Engineer: How does a nanobody grip a hydrophobic patch with acidic residues along its edge? That is the problem posed by this site on a DUF7768 domain-containing protein from Bacillota.

The target: MTRNPNYKPLVFISSPFSGDVESNIVKARKYCRFAVDNGYIPVAPHLLYPQFMNEKNERDSALHMGIVLLGKCEEVWVFGDTLSEGMLQEVLQAEYWGKIVRCFNEACEEVKHA

The starting nanobody: QVQLQESGGGLVQPGGSLRLSCAASGFTFFLFIMSWVRQAPGEGREWVSDINRSGTETFYADSVKGRFTIARDNVKNTLYLLMDSLKSDDTAVYYCARSESVKRGAPLDQLRHWGQGTQVTVSS

Predicted starting complex, target first:
């Protein structure tokens, strides 16, 4: 009886994209690195889909595809002070599915509340 | 489960003050815009005030502007409404509500979770 020594849980990375897109991409990459360093497999649709999907015509489709990937993740990690509409939908869906939601500031320090 | 519990209502004379509290649990409180809504006897629900996630931006219905102050404590997971210069027209059940919108001034149908309310009665 052995467990897979390479198993790592999937975590959904929820952070801003729109607005200052270049800065937000850099921050999202940092958040993904943080997840890797902590033994998780980061899932960041907002780093992936904009590379090949049209933001003007396909935003709703990309959001839906991201929610499908969220369904495969064990946890959702929300970064920063700003909550976009897309991030809110991700949090609400995670709540509906009973997934663990954890919040971090932009320095990747977990925000804890009693 | 999302739980919201209001307290602090009571009977007060015109011109008086009350502070309402709302204890929140079962969700990550600081992620959400929070609202106060009231319902006078025989009337529909009336939006009163919103506060953003950090507590730095507030919005008020014209009927309470300048008299009411909304605040939140994200460490204690508590929403507040400080009511000053109360009038008989302020008599209502006051509800704490969680907004499912990223924008202030959300329509009532975006307030998906509500407390049971606390009665405020302003009479001489």
């Amino acid at each position: 009886m052995t467990r897979n020594p390479n198993y790592k849980p999937l975590v959904f990375i929820s952070s801003p994209f729109s607005g200052d897109v270049e800065s937000n991409i850099v921050k999202a990459r940092k958040y993904c690195r943080f997840a890797v360093d902590n033994g998780y497999i980061p899932v960041a649709p907002h780093l992936l889909y904009p590379q090949f999907m049209n933001e003007k015509n396909e935003r709703d489709s990309a959001l839906h595809m991201g929610i499908v990937l969220l369904g495969k993740c064990e946890e959702v990690w929300v970064f920063g002070d700003t909550l976009s509409e897309g991030m809110l939908q991700e949090v609400l869906q995670a709540e509906y599915w009973g997934k663990i939601v954890r919040c971090f500031n932009e320095a990747c320090e977990e925000v804890k509340h009693a | 489960q999302v739980q919201l519990q209001e307290s602090g209502g009571g009977l007060v004379q015109p011109g008086g003050s009350l502070r309402l509290s709302c204890a929140a649990s079962g969700f990550t409180f600081f992620l959400f815009i929070m609202s106060w809504v009231r319902q006078a006897p025989g009337e529909g629900r009336e939006w009163v005030s919103d506060i953003n996630r950090s507590g730095t931006e507030t919005f008020y219905a014209d009927s309470v502007k300048g008299r009411f102050t909304i605040a939140r404590d994200n460490v204690k997971n508590t929403l507040y409404l400080l009511m000053d210069s109360l009038k008989s027209d302020d008599t209502a059940v006051y509800y704490c509500a969680r907004s499912e919108s990223v924008k202030r001034g959300a329509p009532l149908d975006q307030l998906r979770h509500w407390g049971q309310g606390t009665q405020v009665t302003v009479s001489s």

Analyst: Every structure and binding change here is a computational prediction, not a measurement. Numbering runs sequentially along each chain, without an antibody scheme. Each round is compared with the parent sequence, the best design so far.

Engineer: The binder's R53, in CDR2, hydrogen-bonds to the backbone of target D81 and rests against target L83. Can I order R53→K without worrying about losing binding?

Analyst: No, predicted binding drops. Lysine keeps the hydrogen bond but leaves target L83, which binder L31 now meets, and binder N74 loses its backbone hydrogen bond to target H113. Arginine's broad tip may cover this spot better in this background.

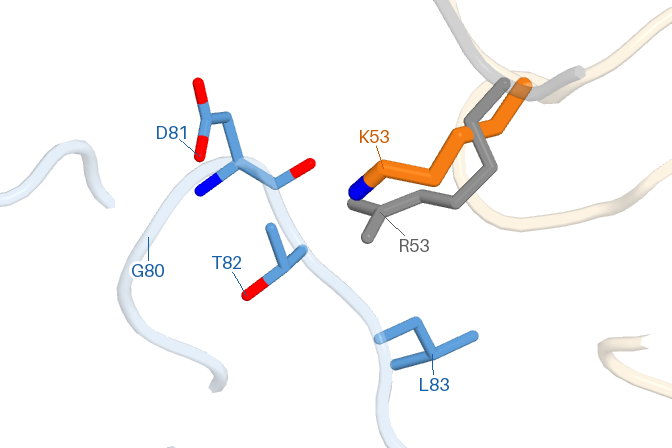
R53→K beside target D81 and L83, with the old side chain gray, the new one orange and target residues blue. Dashes in these pictures mark polar contacts in a single prediction; a bond that most other predictions lack is treated as absent in the text.

Engineer: S101 in CDR3 only grazes target L88. Would S101→I hurt how this binder sticks?

Analyst: Yes, it's predicted to hurt badly. No reliable pose emerges, so contacts cannot explain it. A bulky hydrophobic branch may disturb the loop.

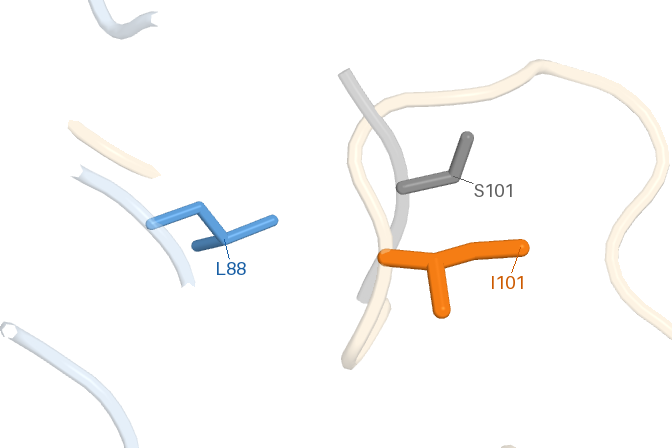
S101→I near target L88.

Engineer: V102 in CDR3 lies against target E85 and L88. Is V102→K favourable or unfavourable for binding?

Analyst: Strongly unfavourable in the model, with no dependable pose. Lysine might seem a natural partner for the glutamate, but the spot probably needs compact packing against the helix.

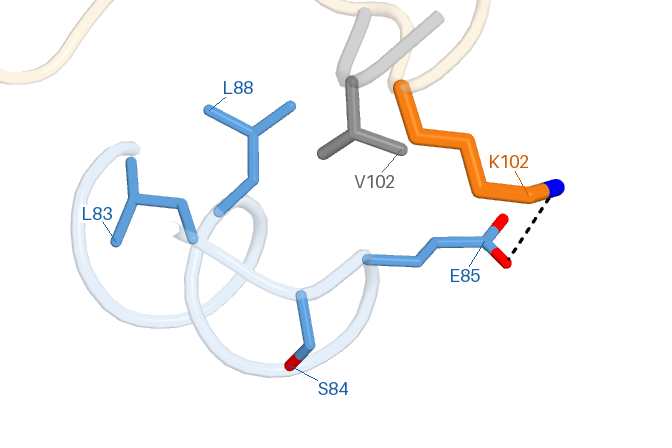
V102→K near target E85 and L88.

Engineer: Binder F30 contacts target C103, V111 and H113. Binder E100 meets target L92, close to the like-charged E95, and binder V102 meets target E85 and L88. Does F30→M + E100→D + V102→T sacrifice binding strength?

Analyst: No, computed strength is roughly preserved, and the parent sequence stays. Methionine keeps target C103 and V111, threonine keeps valine's partners, and aspartate only brushes target L88 and L92. Binder N74 loses its hydrogen bond, while binder L31 and F32 gain target V78 and E95, respectively. Gains and losses may cancel.

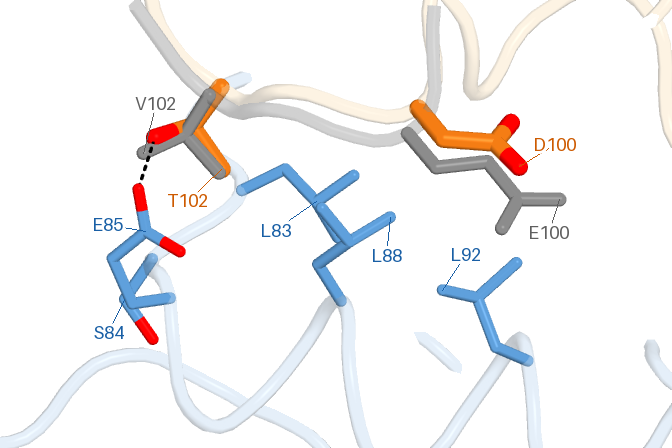
V102→T + E100→D near target E85, L88 and L92.

Engineer: Back to binder S101 and its light touch on target L88. Does S101→V bring stronger binding than the parent sequence?

Analyst: No, modelled binding weakens. Valine makes the same faint contact, and binder N74 loses its bond to target H113. As with isoleucine, a hydrophobic branch seems ill suited here.

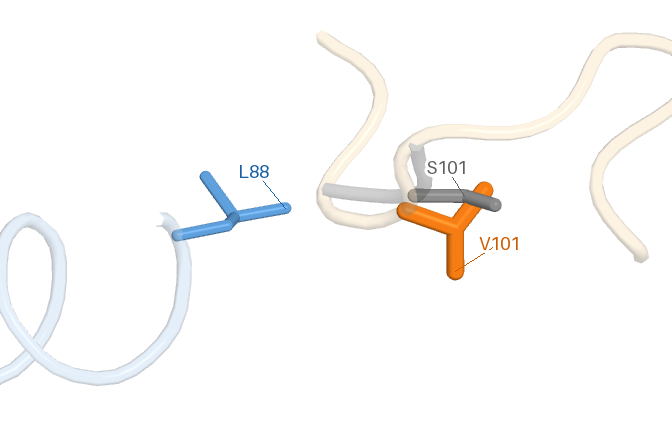
S101→V near target L88.

Engineer: F32 in CDR1 sits on target L88 and L92. Does the F32→Y variant bind less or more avidly?

Analyst: Far less avidly, by prediction, and it has no trustworthy pose. The added hydroxyl may be buried among leucines without a hydrogen-bond partner to repay the loss of water.

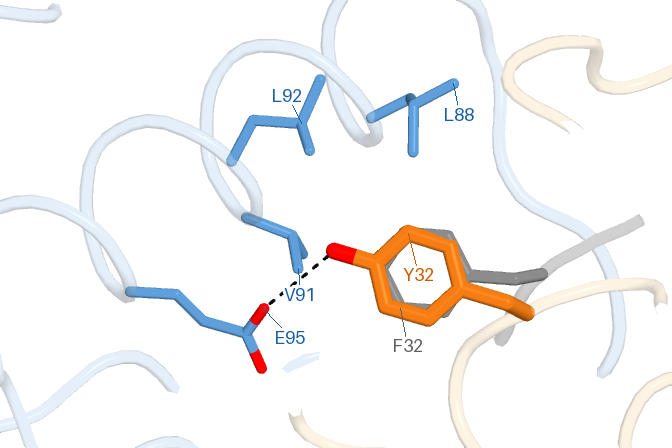
F32→Y near target L88, V91 and L92.

Engineer: R104 in CDR3 makes no lasting contact with the target. Can I order R104→P without losing binding?

Analyst: Yes, binding is expected to improve, and this becomes the parent sequence. Proline makes no lasting contact either, and binder N74 loses its hydrogen bond, so contacts don't explain the gain. Proline's restricted backbone may hold CDR3 in a useful shape.

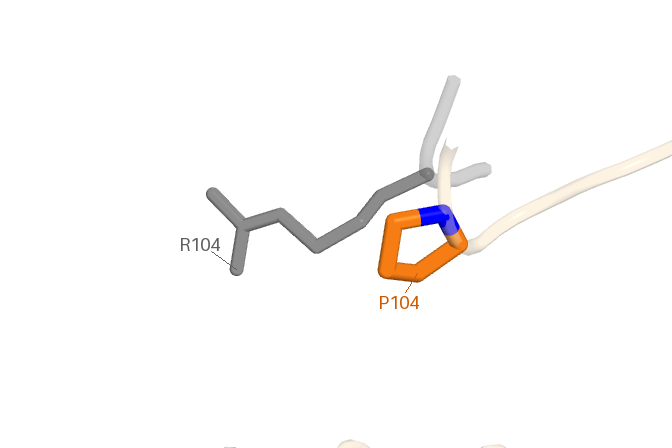
R104→P, with no target residue close enough to be drawn.

Engineer: F27 in CDR1 skims target E95, binder E100 lies on target L92, and binder V102 on target E85 and L88. Would F27→I + E100→D + V102→I hurt binding?

Analyst: Yes, the predicted loss is large. Yet binder I27 now packs against target E95, the other two keep their packing, the like-charge pairing disappears, and binder L31 gains target L83. These contacts don't account for the loss, and no single substitution can be blamed.

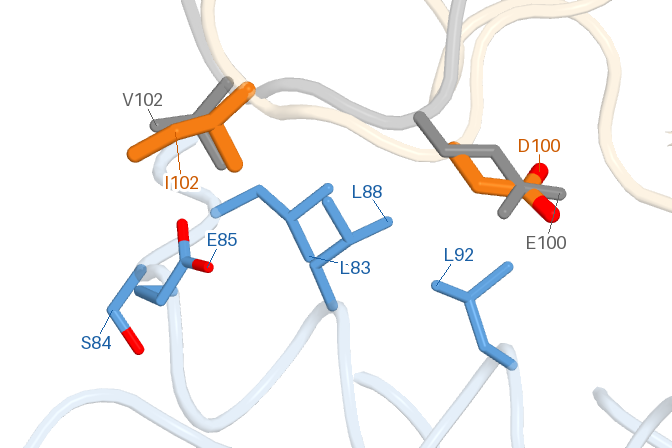
V102→I + E100→D near target E85, L88 and L92.

Engineer: Binder R53 touches target D81 and L83, binder S101 grazes target L88, and P107 in CDR3 has no stable partner. Is R53→K + S101→T + P107→N favourable or unfavourable?

Analyst: Favourable, as computed, and all three join P104 in the parent sequence. Lysine keeps only the bond to target D81, threonine still grazes target L88, and asparagine finds no stable partner. The contacts offer no explanation. Lysine alone fares worse in the starting design, so its companions or the new background may compensate.

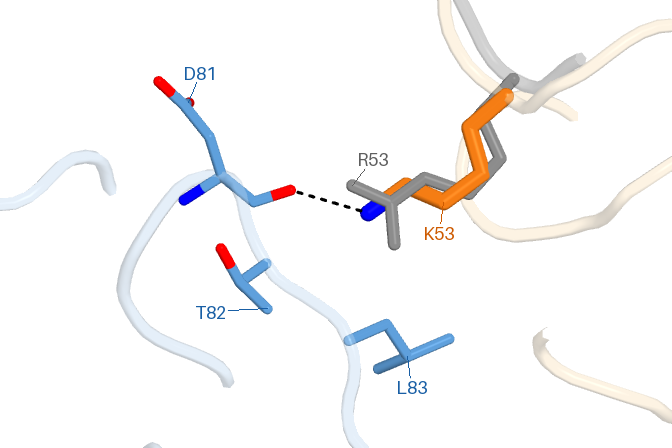
R53→K near target D81, T82 and L83.

Engineer: F30 in CDR1 spans target C103, V111 and H113. Does F30→T sacrifice binding strength?

Analyst: Yes, predicted strength falls. Threonine retains just a glancing contact with target H113. It is probably too short and polar to cover this patch.

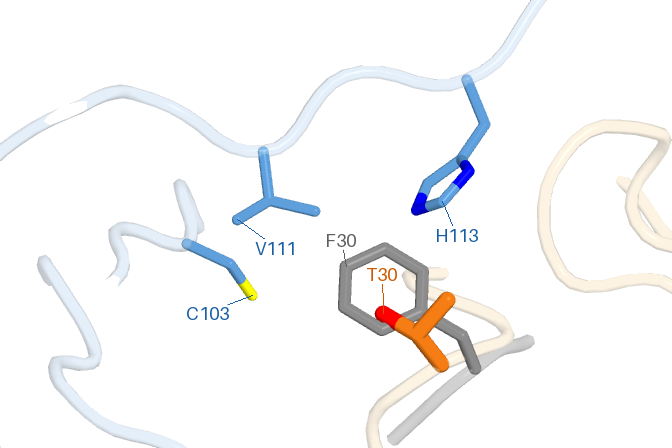
F30→T near target C103, V111 and H113.

Engineer: R98 in CDR3 forms a salt bridge with target E95. Does R98→K bring stronger binding?

Analyst: No, modelled binding weakens sharply. The bridge survives, binder T28 gains hydrogen bonds to target E95, binder F32 reaches target V91, and binder E100 loses its like-charge pairing. None of that explains the drop. Perhaps arginine's flat guanidinium group supplies a geometry that charge alone cannot.

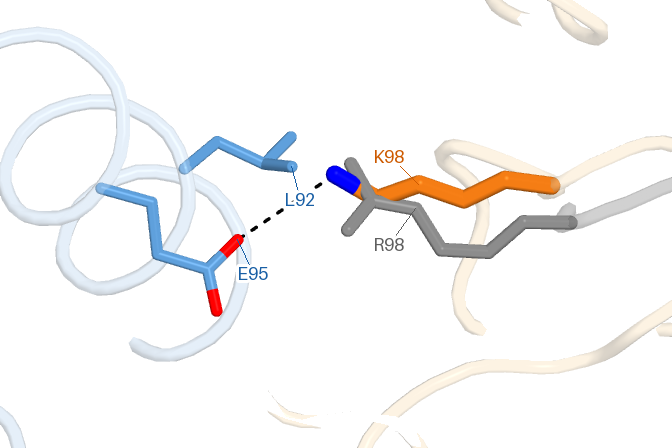
R98→K near target L92 and E95.

Engineer: Binder F30 covers target C103, V111 and H113, binder F32 covers target L88 and L92, and binder K53 bonds to target D81. Does F30→V + F32→I + K53→M bind less or more avidly?

Analyst: Much less avidly in the model. Valine keeps only target H113, isoleucine scarcely reaches the two leucines, and methionine trades the hydrogen bond for packing against target T82 and L83. Binder L31 gains target V78 and L83, and binder V102 also reaches that leucine. Thinner CDR1 packing and the missing bond could both contribute.

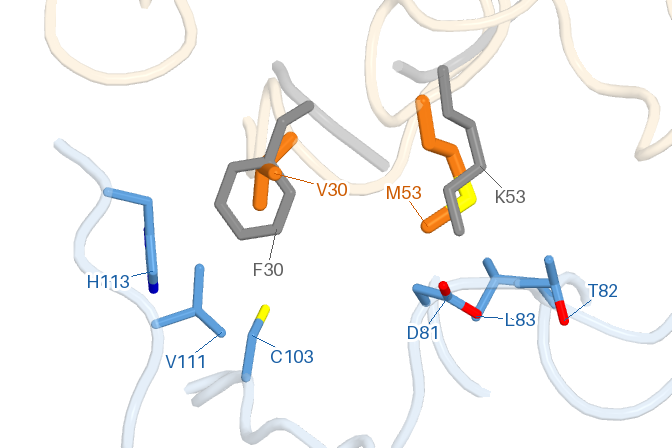
K53→M + F30→V near target D81, L83, C103 and H113.

Engineer: Again take binder F30, on target C103, V111 and H113. Can I order F30→L without losing binding?

Analyst: Yes, predicted binding improves, and L30 enters the parent sequence. Leucine keeps target C103 and H113 but gives up V111, while binder L31 gains target V78 and binder F32 gains target V91. A smaller hydrophobe with enough reach may let its neighbours settle closer.

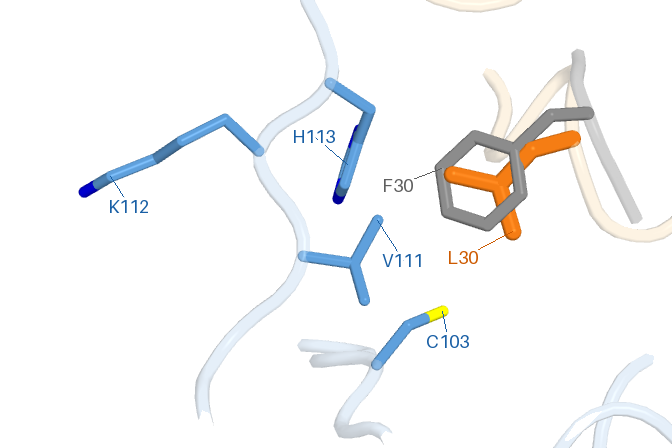
F30→L near target C103, V111 and H113.

Engineer: Binder R98 still pairs with target E95. Would R98→P hurt how the binder sticks?

Analyst: Yes, it's predicted to hurt greatly, leaving no credible pose. Proline cannot form the salt bridge and may also distort the base of CDR3.

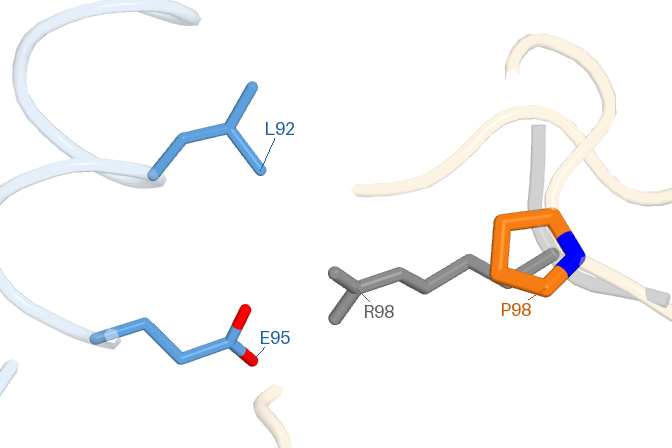
R98→P laid onto the earlier design's pose, near target L92 and E95.

Engineer: L31 in CDR1 nestles among target V78, V91 and C103. Binder R98 bridges to target E95, and binder T101 brushes target L88. Is L31→I + R98→Q + T101→Y favourable or unfavourable?

Analyst: Very unfavourable, by prediction, and the pose is uncertain. Lost charge at binder position 98, bulk at 101 and altered branching at 31 are all plausible causes that this round cannot separate.

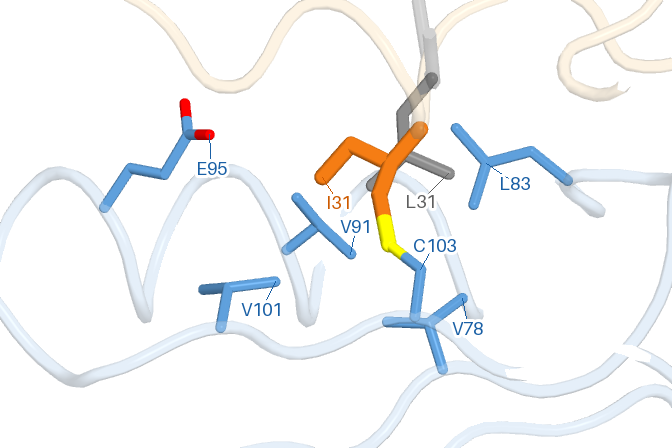
L31→I near target V78, V91, E95 and C103.

Engineer: With binder L31 on target V78, V91 and C103, does L31→I alone sacrifice binding strength?

Analyst: Yes, a great deal of computed strength. Isoleucine keeps target V91 and C103 and adds target L83 and V101, but loses V78. Binder K53 shifts from target L83 toward G80 and D81, and binder V102 picks up target L83. The pocket seems to select for leucine's shape, which branches farther from the backbone.

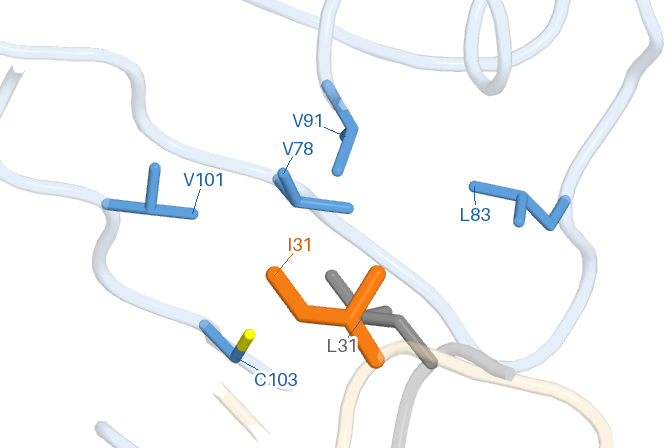
L31→I near target V78, L83, V91, V101 and C103.

Engineer: Binder G26 skims target E95, binder E100 rests on target L92, and binder V102 now meets target S84, E85 and L88. Does G26→S + E100→G + V102→I bring stronger binding?

Analyst: No, predicted binding is far weaker. Serine and isoleucine keep the earlier contacts, while glycine loses target L92 and only grazes L88. Glycine may loosen the loop, or isoleucine may crowd the helix, but neither is tested alone.

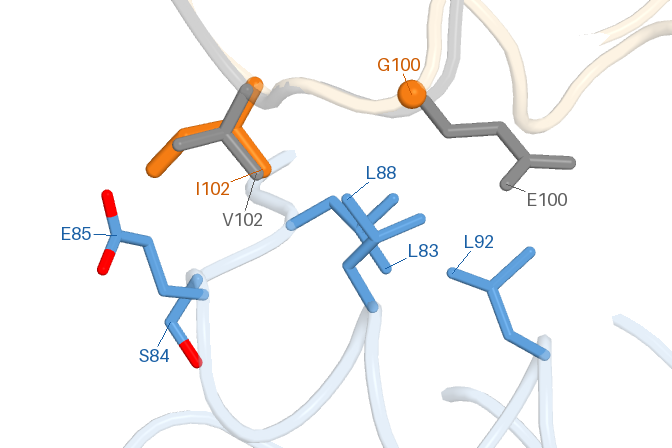
V102→I + E100→G near target S84, E85, L88 and L92.

Engineer: Binder F27 brushes target E95, binder K53 currently touches target D81 and L83, and binder E100 sits on target L92 near E95. Does F27→Y + K53→R + E100→D bind less or more avidly?

Analyst: Less avidly, as modelled. All three keep their partners, apart from the like-charge pairing that aspartate avoids. The contacts leave this loss unexplained.

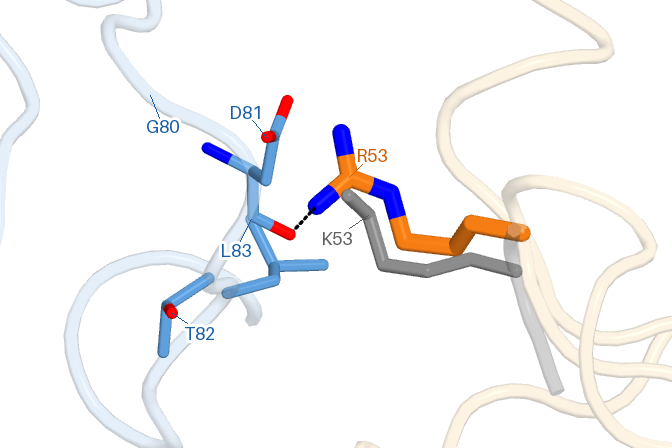
K53→R near target D81 and L83.

Engineer: Binder E100 leans on target L92 with its charge close to target E95. Can I order E100→M without losing binding?

Analyst: Yes, binding is expected to hold about steady, and the parent sequence stays. Methionine keeps target L92 and removes the charge, while binder V102 gains target L83. The apparent repulsion probably costs little.

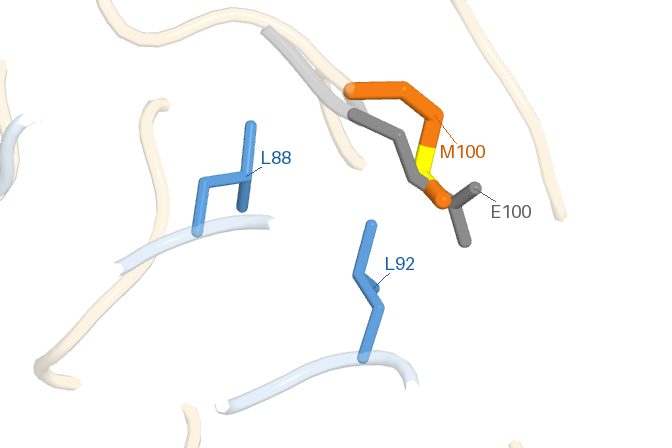
E100→M near target L88 and L92.

Engineer: Which design comes out best overall?

Analyst: The one carrying F30→L + R53→K + S101→T + R104→P + P107→N. It is predicted to bind far better than the start, with a confidently modelled interface.

Its sequence: QVQLQESGGGLVQPGGSLRLSCAASGFTFLLFIMSWVRQAPGEGREWVSDINKSGTETFYADSVKGRFTIARDNVKNTLYLLMDSLKSDDTAVYYCARSETVKPGANLDQLRHWGQGTQVTVSS

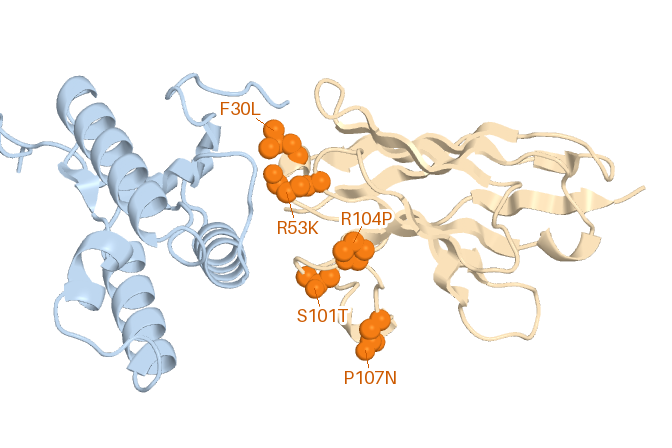
The whole final complex, with the target pale blue, the binder pale orange and side chains that differ from the start as orange spheres.

Engineer: So what does this target want from a binder?

Analyst: The predictions favour a closely fitted hydrophobic run in CDR1: leucine at 30 against target C103 and H113, leucine at 31 among target V78, V91 and C103, and phenylalanine at 32 on target L88, V91 and L92. Around it, they favour arginine at binder position 98 for the bridge to target E95, a hydrogen-bond donor at 53 for the backbone of target D81, and compact valine at 102 against target S84, E85 and L88. Binder position 100 accepts glutamate or methionine over target L92, while CDR3 appears to prefer a small polar residue at 101 and proline at 104.

On the binder, they disfavour short branched residues at 30, large or hydrophobic ones at 101, lysine at 102 and proline at 98. Even the conservative-looking L31→I, F32→Y and R98→K each carry a large predicted cost, so exact shape seems to matter there as well as chemical class.